# Substitutions in a minibinder against Streptomyces MmfL

The target is the lactone biosynthesis protein MmfL from Streptomyces.

Target sequence: MLSDADRVADDHFRVTALWHRDHYLGHMNSDVCDPVLLAETARQAAIHLSHRFYGVPFGHPFVMHELTVDLDTPLPGLSADAPPVTLETRFHRQGEGRRIVTTMESVVDVGGRRLGRARVRWAVLDPRRYALLRKRAVTAASPGAVGGDAAPLAPSRVGHRLDRDVLLAADPAHPGQWWLRLDPRHPVLFDHPSDHIPGMALVEAFRQMSTVLAQDAPAAGASARRHPSALSVAFTSFGELDLPVRLTAEPADDEEAVPGAVLLLRAVQAERELAHARVRHPALHGTRSRQEAAC

Starting minibinder: MIKLYKTEVDLSDLDDDNDKGLDILEKVAEYFDELFEKAKKNGNKYVYFQLNEDTIDVVIDNEEKSKEYAKKIEKKLKKEMS

Structure prediction before any mutation:
């Protein structure tokens, strides 16, 4: 995915990427790339730059706090020649000692055109601290009725072709809510061992939820097949691989962090929030738009 | 019904930038093992303890049990921090 990275000045970098049709979850169903591909590109850039230019040791866990993509213009499709993708990045560090939090802010250019921004915020933990934060004791729950036997959505409902790429399962008892469906053998989402739910699995689940909701919207049309134009994910807790995750959606109540956000999506496990997302989607209209129309 | 209870002790007051802070967290994590085994012996079907940056999350079968175990953890943590 990443092809080059250069230091331009202190805390300023230029990262180049090449996107192919089969890169990351196979983002191939339209003339427009899925913003999750950009989110993954930004995440990989943040990790690479940290190791190469900030001396972060390999094997130290990166704990994601935020992953945001915000597009002014849709990403181009991958059916054409693959133009270079450039992230012009800036690092900011806050805090002291083991409480340092790093933010990478990026401007995204594709083929020389500015398309939007990406932001990644994370902490790097030493392995001893990580082991303590991962200390848990769990009596295994029966997953049968809570997620293990739930029917997956059809791949086309979530913008995919393959059943293994579907991360949503229906909850017949609660229409409009879903269970997270995760295959630990998934070649992309589990391309390396993990003792917790990968943050990118939650990002993709939130994207799939936004696609389902866009398809079901009253004014759905060609826009229902488009991707969100902004997706901002905040990660709040580690997700355990052996416990069910409930996925919920409600209207966004705050547009300050993501201008024009219409959805607030949540992932909850054992009554703990794992992550939430604010989403702007061209096929969806928020409470604010509905309110203005009624006046 | 499963209910989350968060401890009232704020872990942000703990200086964990050095081995002393990590030693305290390790003792609390060892105490999780003791409480887990007690809960299993009592027949609790759902038990989960999670150490976060600021708080400790406790989820056991019901809110009353979660609060009880959270108070035990808070007492242990205050003792180790003193």
């Amino acid at each position: 995915m990443l092809s080059d990275a250069d230091r331009v000045a202190d805390d300023h970098f230029r990262v180049t990427a090449l996107w192919h049709r089969d890169h990351y979850l196979g983002h191939m169903n339209s003339d427009v790339c899925d913003p999750v591909l950009l989110a993954e590109t930004a995440r990989q850039a943040a990790i690479h730059l940290s190791h190469r230019f900030y001396g972060v040791p390999f094997g130290h866990p990166f704990v994601m706090h935020e992953l945001t993509v915000d597009l002014d213009t849709p990403l181009p499709g991958l059916s054409a020649d693959a133009p270079p993708v450039t992230l012009e990045t800036r690092f900011h560090r806050q805090g002291e000692g083991r409480r340092i939090v790093t933010t990478m802010e990026s401007v995204v250019d594709v083929g020389g055109r500015r398309l939007g921004r990406a932001r990644v915020r994370w902490a790097v933990l030493d392995p001893r601290r990580y082991a303590l934060l991962r200390k848990r004791a769990v009596t295994a729950a029966s997953p049968g009725a809570v997620g293990g036997d739930a029917a997956p959505l059809a791949p086309s409902r979530v913008g995919h072709r393959l059943d293994r790429d579907v991360l949503l399962a229906a909850d017949p008892a609660h229409p409009g809510q879903w269970w997270l469906r995760l295959d630990p053998r998934h070649p992309v989402l589990f391309d390396h061992p993990s003792d917790h739910i990968p943050g990118m699995a939650l990002v993709e689940a939130f994207r799939q939820m936004s696609t389902v909701l866009a398809q079901d919207a009253p004014a759905a049309g060609a826009s229902a097949r488009r991707h969100p134009s902004a997706l901002s994910v905040a990660f709040t807790s580690f997700g355990e691989l052996d416990l069910p995750v409930r996925l919920t959606a409600e209207p966004a109540d705050d547009e300050e962090a993501v201008p024009g956000a219409v959805l607030l999506l949540r992932a909850v496990q054992a009554e703990r929030e794992l992550a939430h997302a604010r989403v702007r989607h061209p096929a969806l209209h928020g409470t604010r738009s509905r309110q203005e129309a009624a006046c | 019904m499963i209910k989350l209870y968060k401890t009232e002790v704020d872990l942000s007051d703990l200086d964990d930038d050095n081995d002393k802070g990590l030693d305290i967290l390790e003792k609390v994590a060892e105490y999780f093992d003791e409480l887990f085994e007690k809960a299993k012996k009592n027949g609790n079907k759902y038990v989960y303890f999670q150490l976060n940056e600021d708080t400790i999350d406790v989820v056991i079968d019901n809110e009353e049990k979660s609060k009880e175990y959270a108070k035990k953890i808070e007492k242990k943590l205050k003792k180790e921090m003193s």

All structures and binding outcomes here are predictions from modeled complexes, not measurements.

## Round 1: Lys45Pro

Lys45Pro is predicted to be tolerated. The binder's loop lysine only grazes target Thr139, and proline likewise just brushes Thr139 and Ala140. Binder Val47 loses its backbone hydrogen bond to Thr139, while binder Asp15 gains a salt bridge to target Arg99. With no net advantage, the starting design stays the current lead.

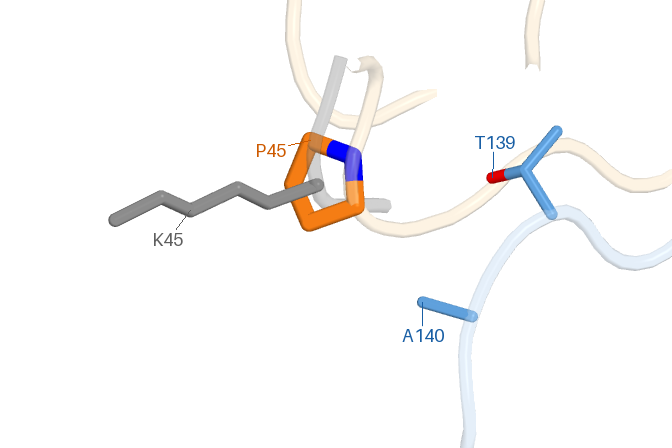
Lys45Pro beside target Thr139 and Ala140, with the old side chain in gray, the new one in orange and target residues in blue. Each close-up shows one of several predicted models, with close polar atoms joined by dashes; the text goes by what most predictions agree on, which may be fewer bonds.

## Round 2: Asn18Glu

Predicted binding is essentially unchanged by Asn18Glu. An acid might seem a good partner for target Arg98, but glutamate, like asparagine, makes only glancing contact from this loop. Binder Asp15 picks up target Arg99, and binder Asp16 loses a backbone hydrogen bond to Arg98. Asn18 stays.

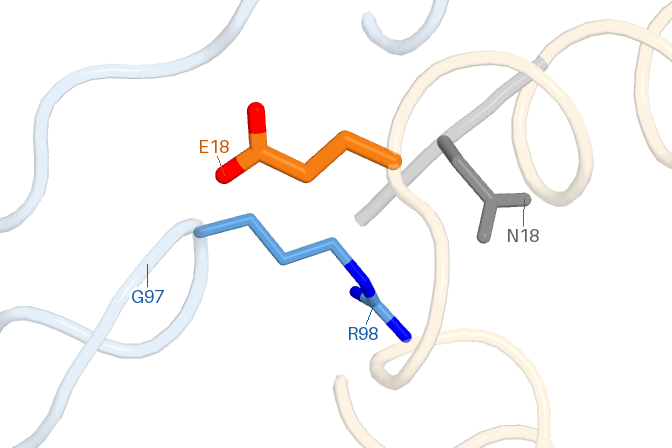
Asn18Glu near target Gly97 and Arg98.

## Round 3: Phe36Tyr

Phe36Tyr ranks level with the current lead. In the binder's first helix, phenylalanine rests against target Ala137 and Val138, whereas tyrosine keeps only Val138. The added hydroxyl finds no hydrogen-bond partner on the target, and Phe36 is retained.

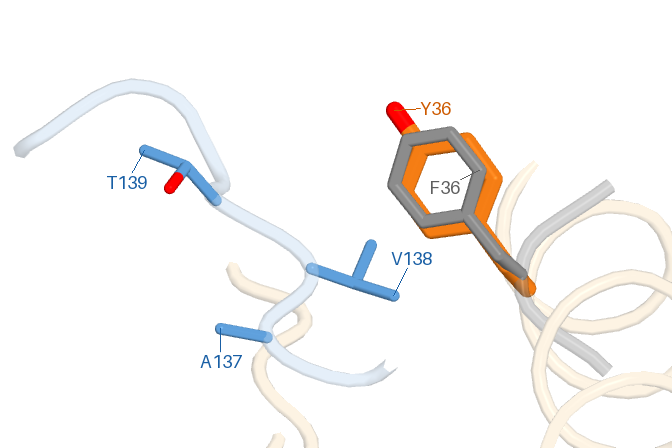
Phe36Tyr with target Ala137, Val138 and Thr139.

## Round 4: Val47His and Phe49Ile

Together, Val47His and Phe49Ile are predicted to be tolerated. Both sit in the binder's second strand. Histidine loses valine's backbone hydrogen bond to target Thr139, and isoleucine, like the phenylalanine before it, only skims the target near Arg136. Binder Glu53 and Asp54 gain salt bridges to target Arg99, which may compensate. Neither substitution is kept.

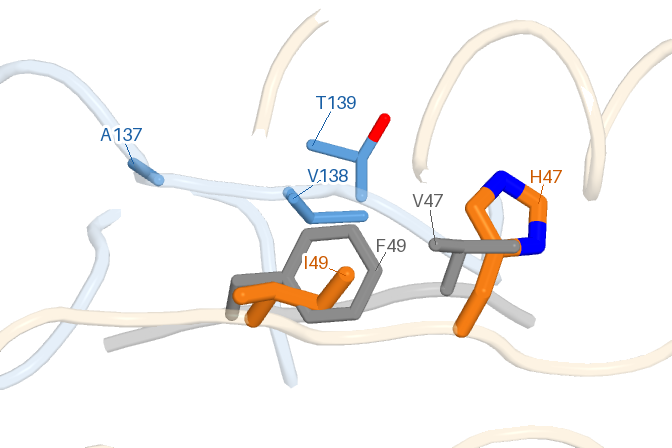
Val47His and Phe49Ile alongside target Ala137, Val138 and Thr139.

## Round 5: Leu14Glu

Leu14Glu makes no appreciable difference to predicted binding. This loop leucine has only a marginal contact with target Arg99, and glutamate does not settle against the target at all. Being near an arginine does not guarantee a salt bridge. The current lead is unchanged.

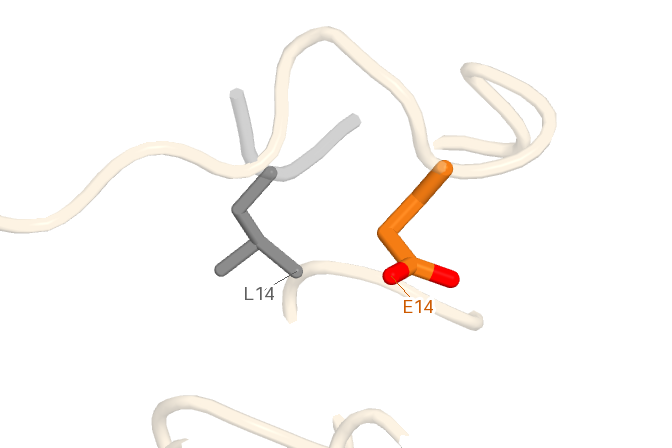
Leu14Glu with the old binder overlaid on the new pose and no target residue close enough to draw.

## Round 6: Leu51Met

Leu51Met is predicted to strengthen binding and becomes the current lead. Leucine, in the second strand, lies against target Leu132 and Leu133, while methionine contacts only Leu132.

The gains appear elsewhere: binder Ser12 meets target Arg99, binder Asp15 forms a backbone hydrogen bond with target Arg98, and binder Leu25 settles against target Arg129. The flexible, unbranched methionine may let the binder seat differently while staying nonpolar, though its own contacts do not explain the result.

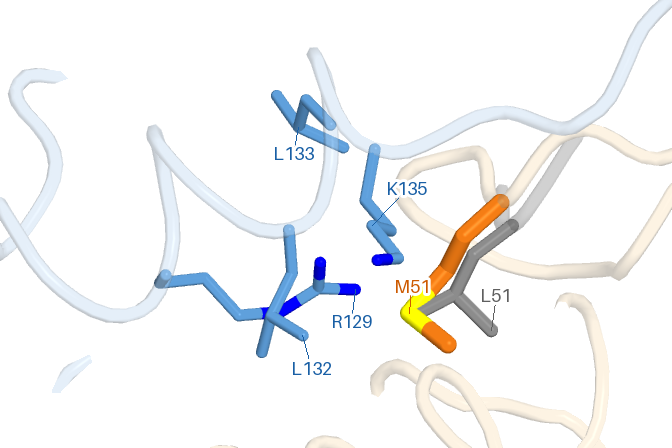
Leu51Met with target Arg129, Leu132, Leu133 and Lys135.

## Round 7: Gln50Glu

Gln50Glu ranks lower than the current lead. Glutamine, also in the second strand, leans on target Arg136 and hydrogen bonds to Arg272. Glutamate looks attractive locally, forming salt bridges with both arginines and a hydrogen bond to target Ser237.

However, binder Leu25 and Asn52 lose their contacts with target Arg129, and the backbone bond from binder Asp15 to target Arg98 disappears, although other loop hydrogen bonds form. Burying a charge near target Glu240 may also be costly. Gln50 stays.

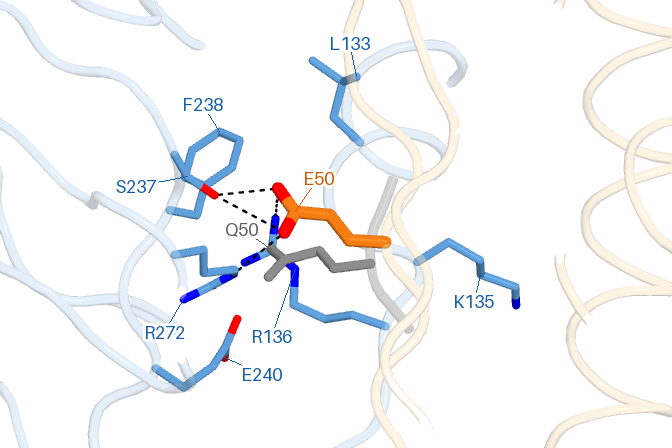
Gln50Glu among target Leu133, Lys135, Arg136, Ser237, Phe238, Glu240 and Arg272.

## Round 8: Leu22Ile

Leu22Ile is predicted to be tolerated. Either side chain reaches from the first helix to target Arg98, Arg128 and Arg129. Moving the branch point changes the shape but offers nothing new to these positive charges. Leu22 remains in the current lead.

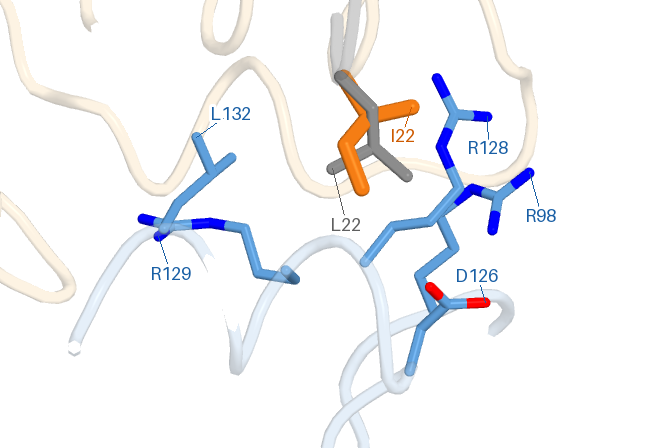
Leu22Ile with target Arg98, Asp126, Arg128, Arg129 and Leu132.

## Round 9: Phe32Met

Predicted binding is stronger with Phe32Met, which joins Met51 in the current lead. Phenylalanine in the first helix only brushes target Lys135 and Ala137, and methionine has no persistent target contact. Binder Gln50 also lets go of target Arg136 and Arg272. The contacts do not account for the gain, and an effect on the binder's internal packing is only a possibility.

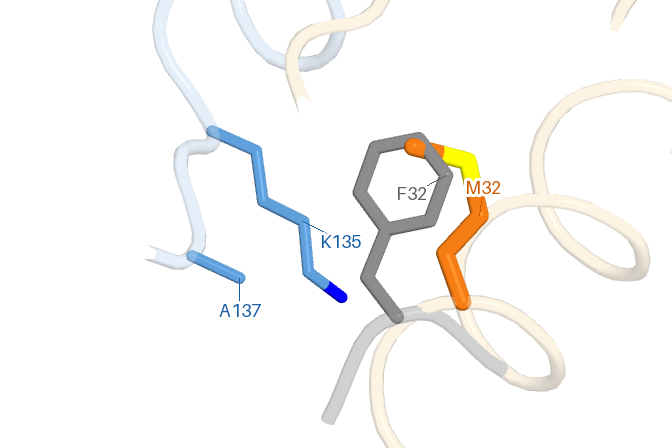
Phe32Met near target Lys135 and Ala137.

## Round 10: Leu25Ile and Ala29Gly

The pair Leu25Ile and Ala29Gly is predicted to be damaging. Isoleucine keeps leucine's contacts with target Arg129 and Leu132, while glycine gives up alanine's light touch on Leu132 and Lys135. Binder Tyr48 gains a hydrogen bond to target Glu240, but this does not rescue the design.

Both substitutions lie in the first helix, and both glycine and the beta-branched isoleucine favor helices less than the residues they replace. A less stable helix is therefore plausible, though neither can be blamed individually. Both are discarded.

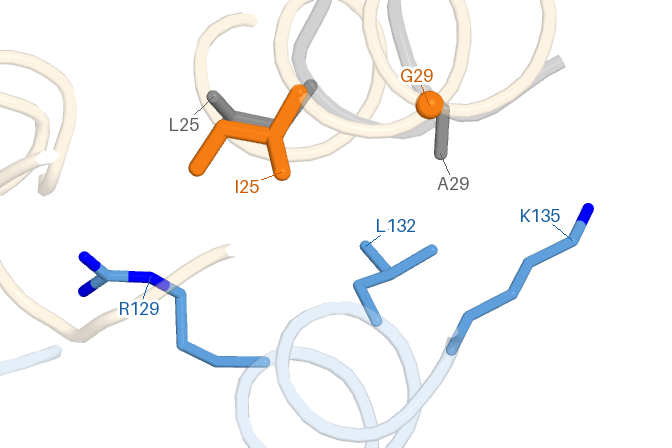
Leu25Ile and Ala29Gly facing target Arg129, Leu132 and Lys135.

## Round 11: Tyr48Phe and Gln50Lys

Tyr48Phe with Gln50Lys ranks higher, and both enter the current lead. Phenylalanine loses tyrosine's hydrogen bond to target Arg272 but remains nestled among Val138, Leu243, Ala270 and Arg272, a largely nonpolar site suited to a plain ring.

Lysine preserves glutamine's hydrogen bond to the backbone of target Leu133, adds a salt bridge to Glu240 and lies along Arg272, despite the nearby positive charge of Arg134. Binder Asn52 also gains a hydrogen bond to target Ser237. The new charge pair is an appealing explanation, but the credit belongs to the two substitutions together.

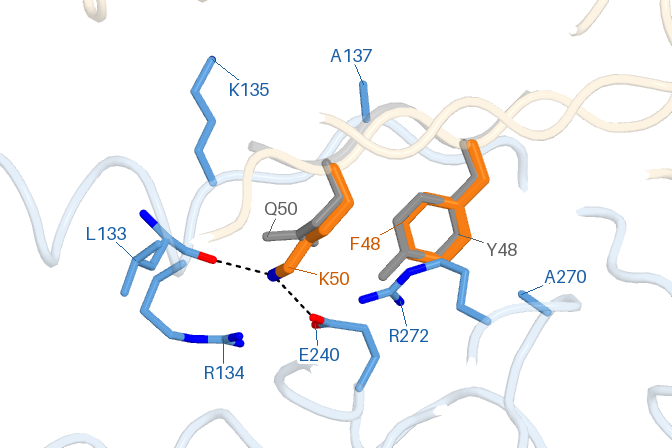
Tyr48Phe and Gln50Lys with target Leu133, Arg134, Lys135, Ala137, Glu240, Ala270 and Arg272.

## Round 12: Lys50Glu

Lys50Glu is predicted to weaken binding. Glutamate again pairs with target Arg136 and Arg272 and hydrogen bonds to Ser237, but the links to Glu240 and the Leu133 backbone are gone. Binder Asp57 also loses its salt bridge to target Arg272, perhaps through competition between the two acids.

Glutamate has now ranked below both glutamine and lysine. Those two can donate hydrogen bonds from their side chains, which suggests that this site prefers a donor to a negative charge. Lys50 is kept.

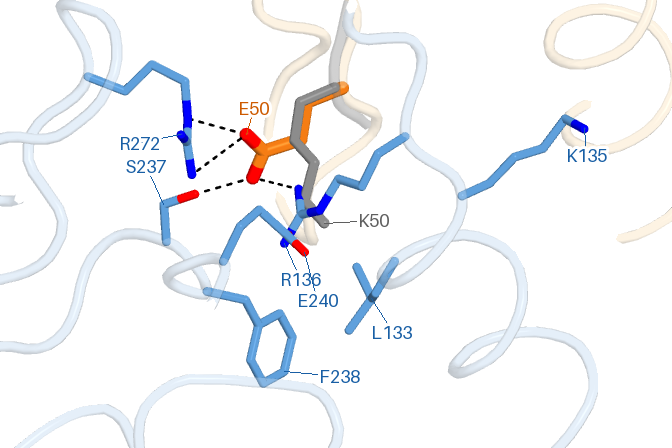
Lys50Glu among target Leu133, Lys135, Arg136, Ser237, Phe238, Glu240 and Arg272.

## Round 13: Leu22Glu and Tyr46Phe

Combining Leu22Glu and Tyr46Phe is predicted to be advantageous, and both are carried forward. Glutamate still lies against target Arg128 and Arg129 and now forms salt bridges with Arg98 and Arg129. It supplies the complementary charge that leucine and isoleucine lack, although target Asp126 is close by.

In the loop before the second strand, phenylalanine keeps tyrosine's contact with target Ala270 and trades Ser142 for the nonpolar Val138. Binder Asn52 gains a hydrogen bond to target Arg272, while some binder loop contacts with target Arg98 and Arg99 are lost. Either substitution could be responsible for the improvement.

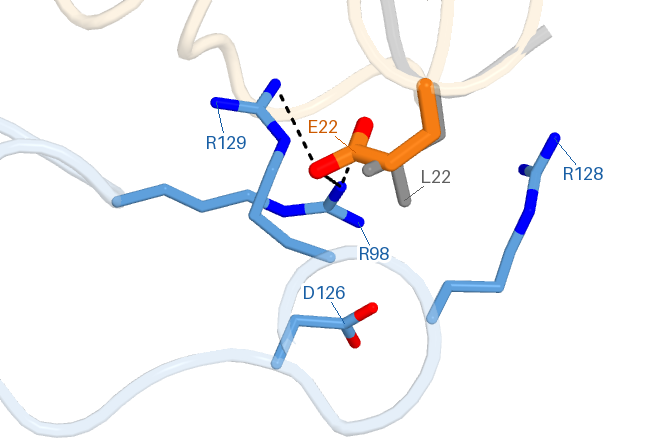
Leu22Glu with target Arg98, Asp126, Arg128 and Arg129.

## Round 14: Ile2Lys

Ile2Lys leaves predicted binding about where it was. Isoleucine, near the binder's N-terminus, rests on target Ala270 and Glu271. Lysine makes no lasting contact, even with that acid available. Binder Lys6 engages Glu271 instead, possibly offsetting the loss, and Ile2 stays.

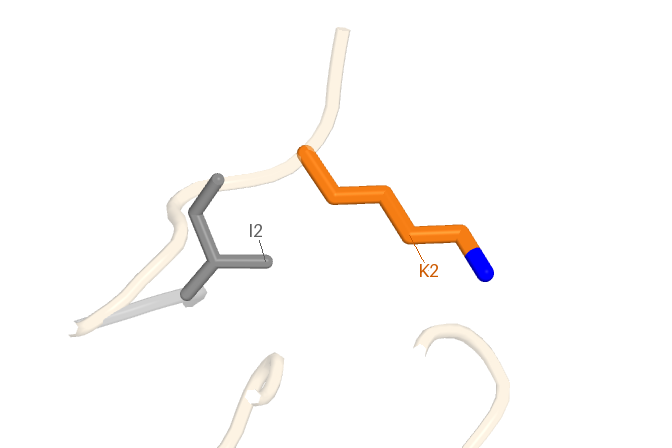
Ile2Lys with the old binder overlaid on the new pose and no target residue near enough to show.

## The resulting design

The best design is the one from round 13, carrying Leu22Glu, Phe32Met, Tyr46Phe, Tyr48Phe, Gln50Lys and Leu51Met. It ranks far higher than the starting design, and its interface is predicted with confidence.

Final sequence: MIKLYKTEVDLSDLDDDNDKGEDILEKVAEYMDELFEKAKKNGNKFVFFKMNEDTIDVVIDNEEKSKEYAKKIEKKLKKEMS

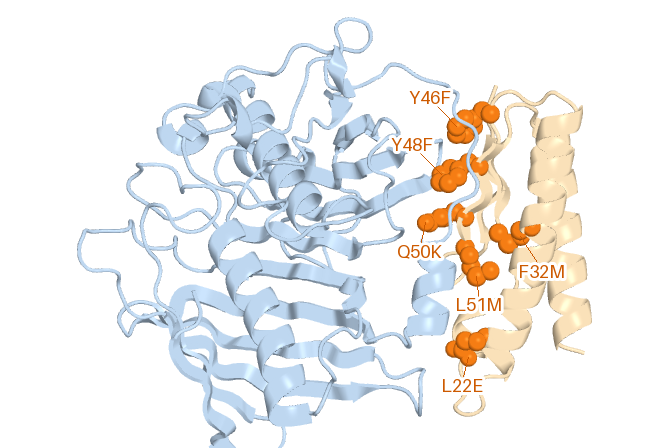
The whole final complex, with the target in pale blue, the binder in pale orange and side chains that differ from the start as orange spheres.

## What this target wants from a binder

The predictions favor acidic residues facing target Arg98, Arg128, Arg129 and Lys135, supplied by binder Asp15, Asp19, Glu22, Asp23, Glu26 and Asp33. Among them, binder Leu25 provides a nonpolar contact with target Arg129 and Leu132.

They also favor aromatic rings at binder positions 36, 46 and 48 around target Val138, with no apparent need for hydroxyl groups. Binder Val47 and Phe49 add backbone hydrogen bonds to target Thr139 and Ala137. At binder position 50, the best models use lysine to reach target Glu240 and the Leu133 backbone, while binder Asn52 and Asp57 engage target Arg272. Methionine is preferred at binder positions 32 and 51, for reasons that appear indirect.

The models argue against glutamate at binder position 50, despite its salt bridges, and against combining Ile25 with Gly29 in the first helix. Adding charges at binder positions 2, 14 or 18, where they find no firm partner, brings no predicted benefit.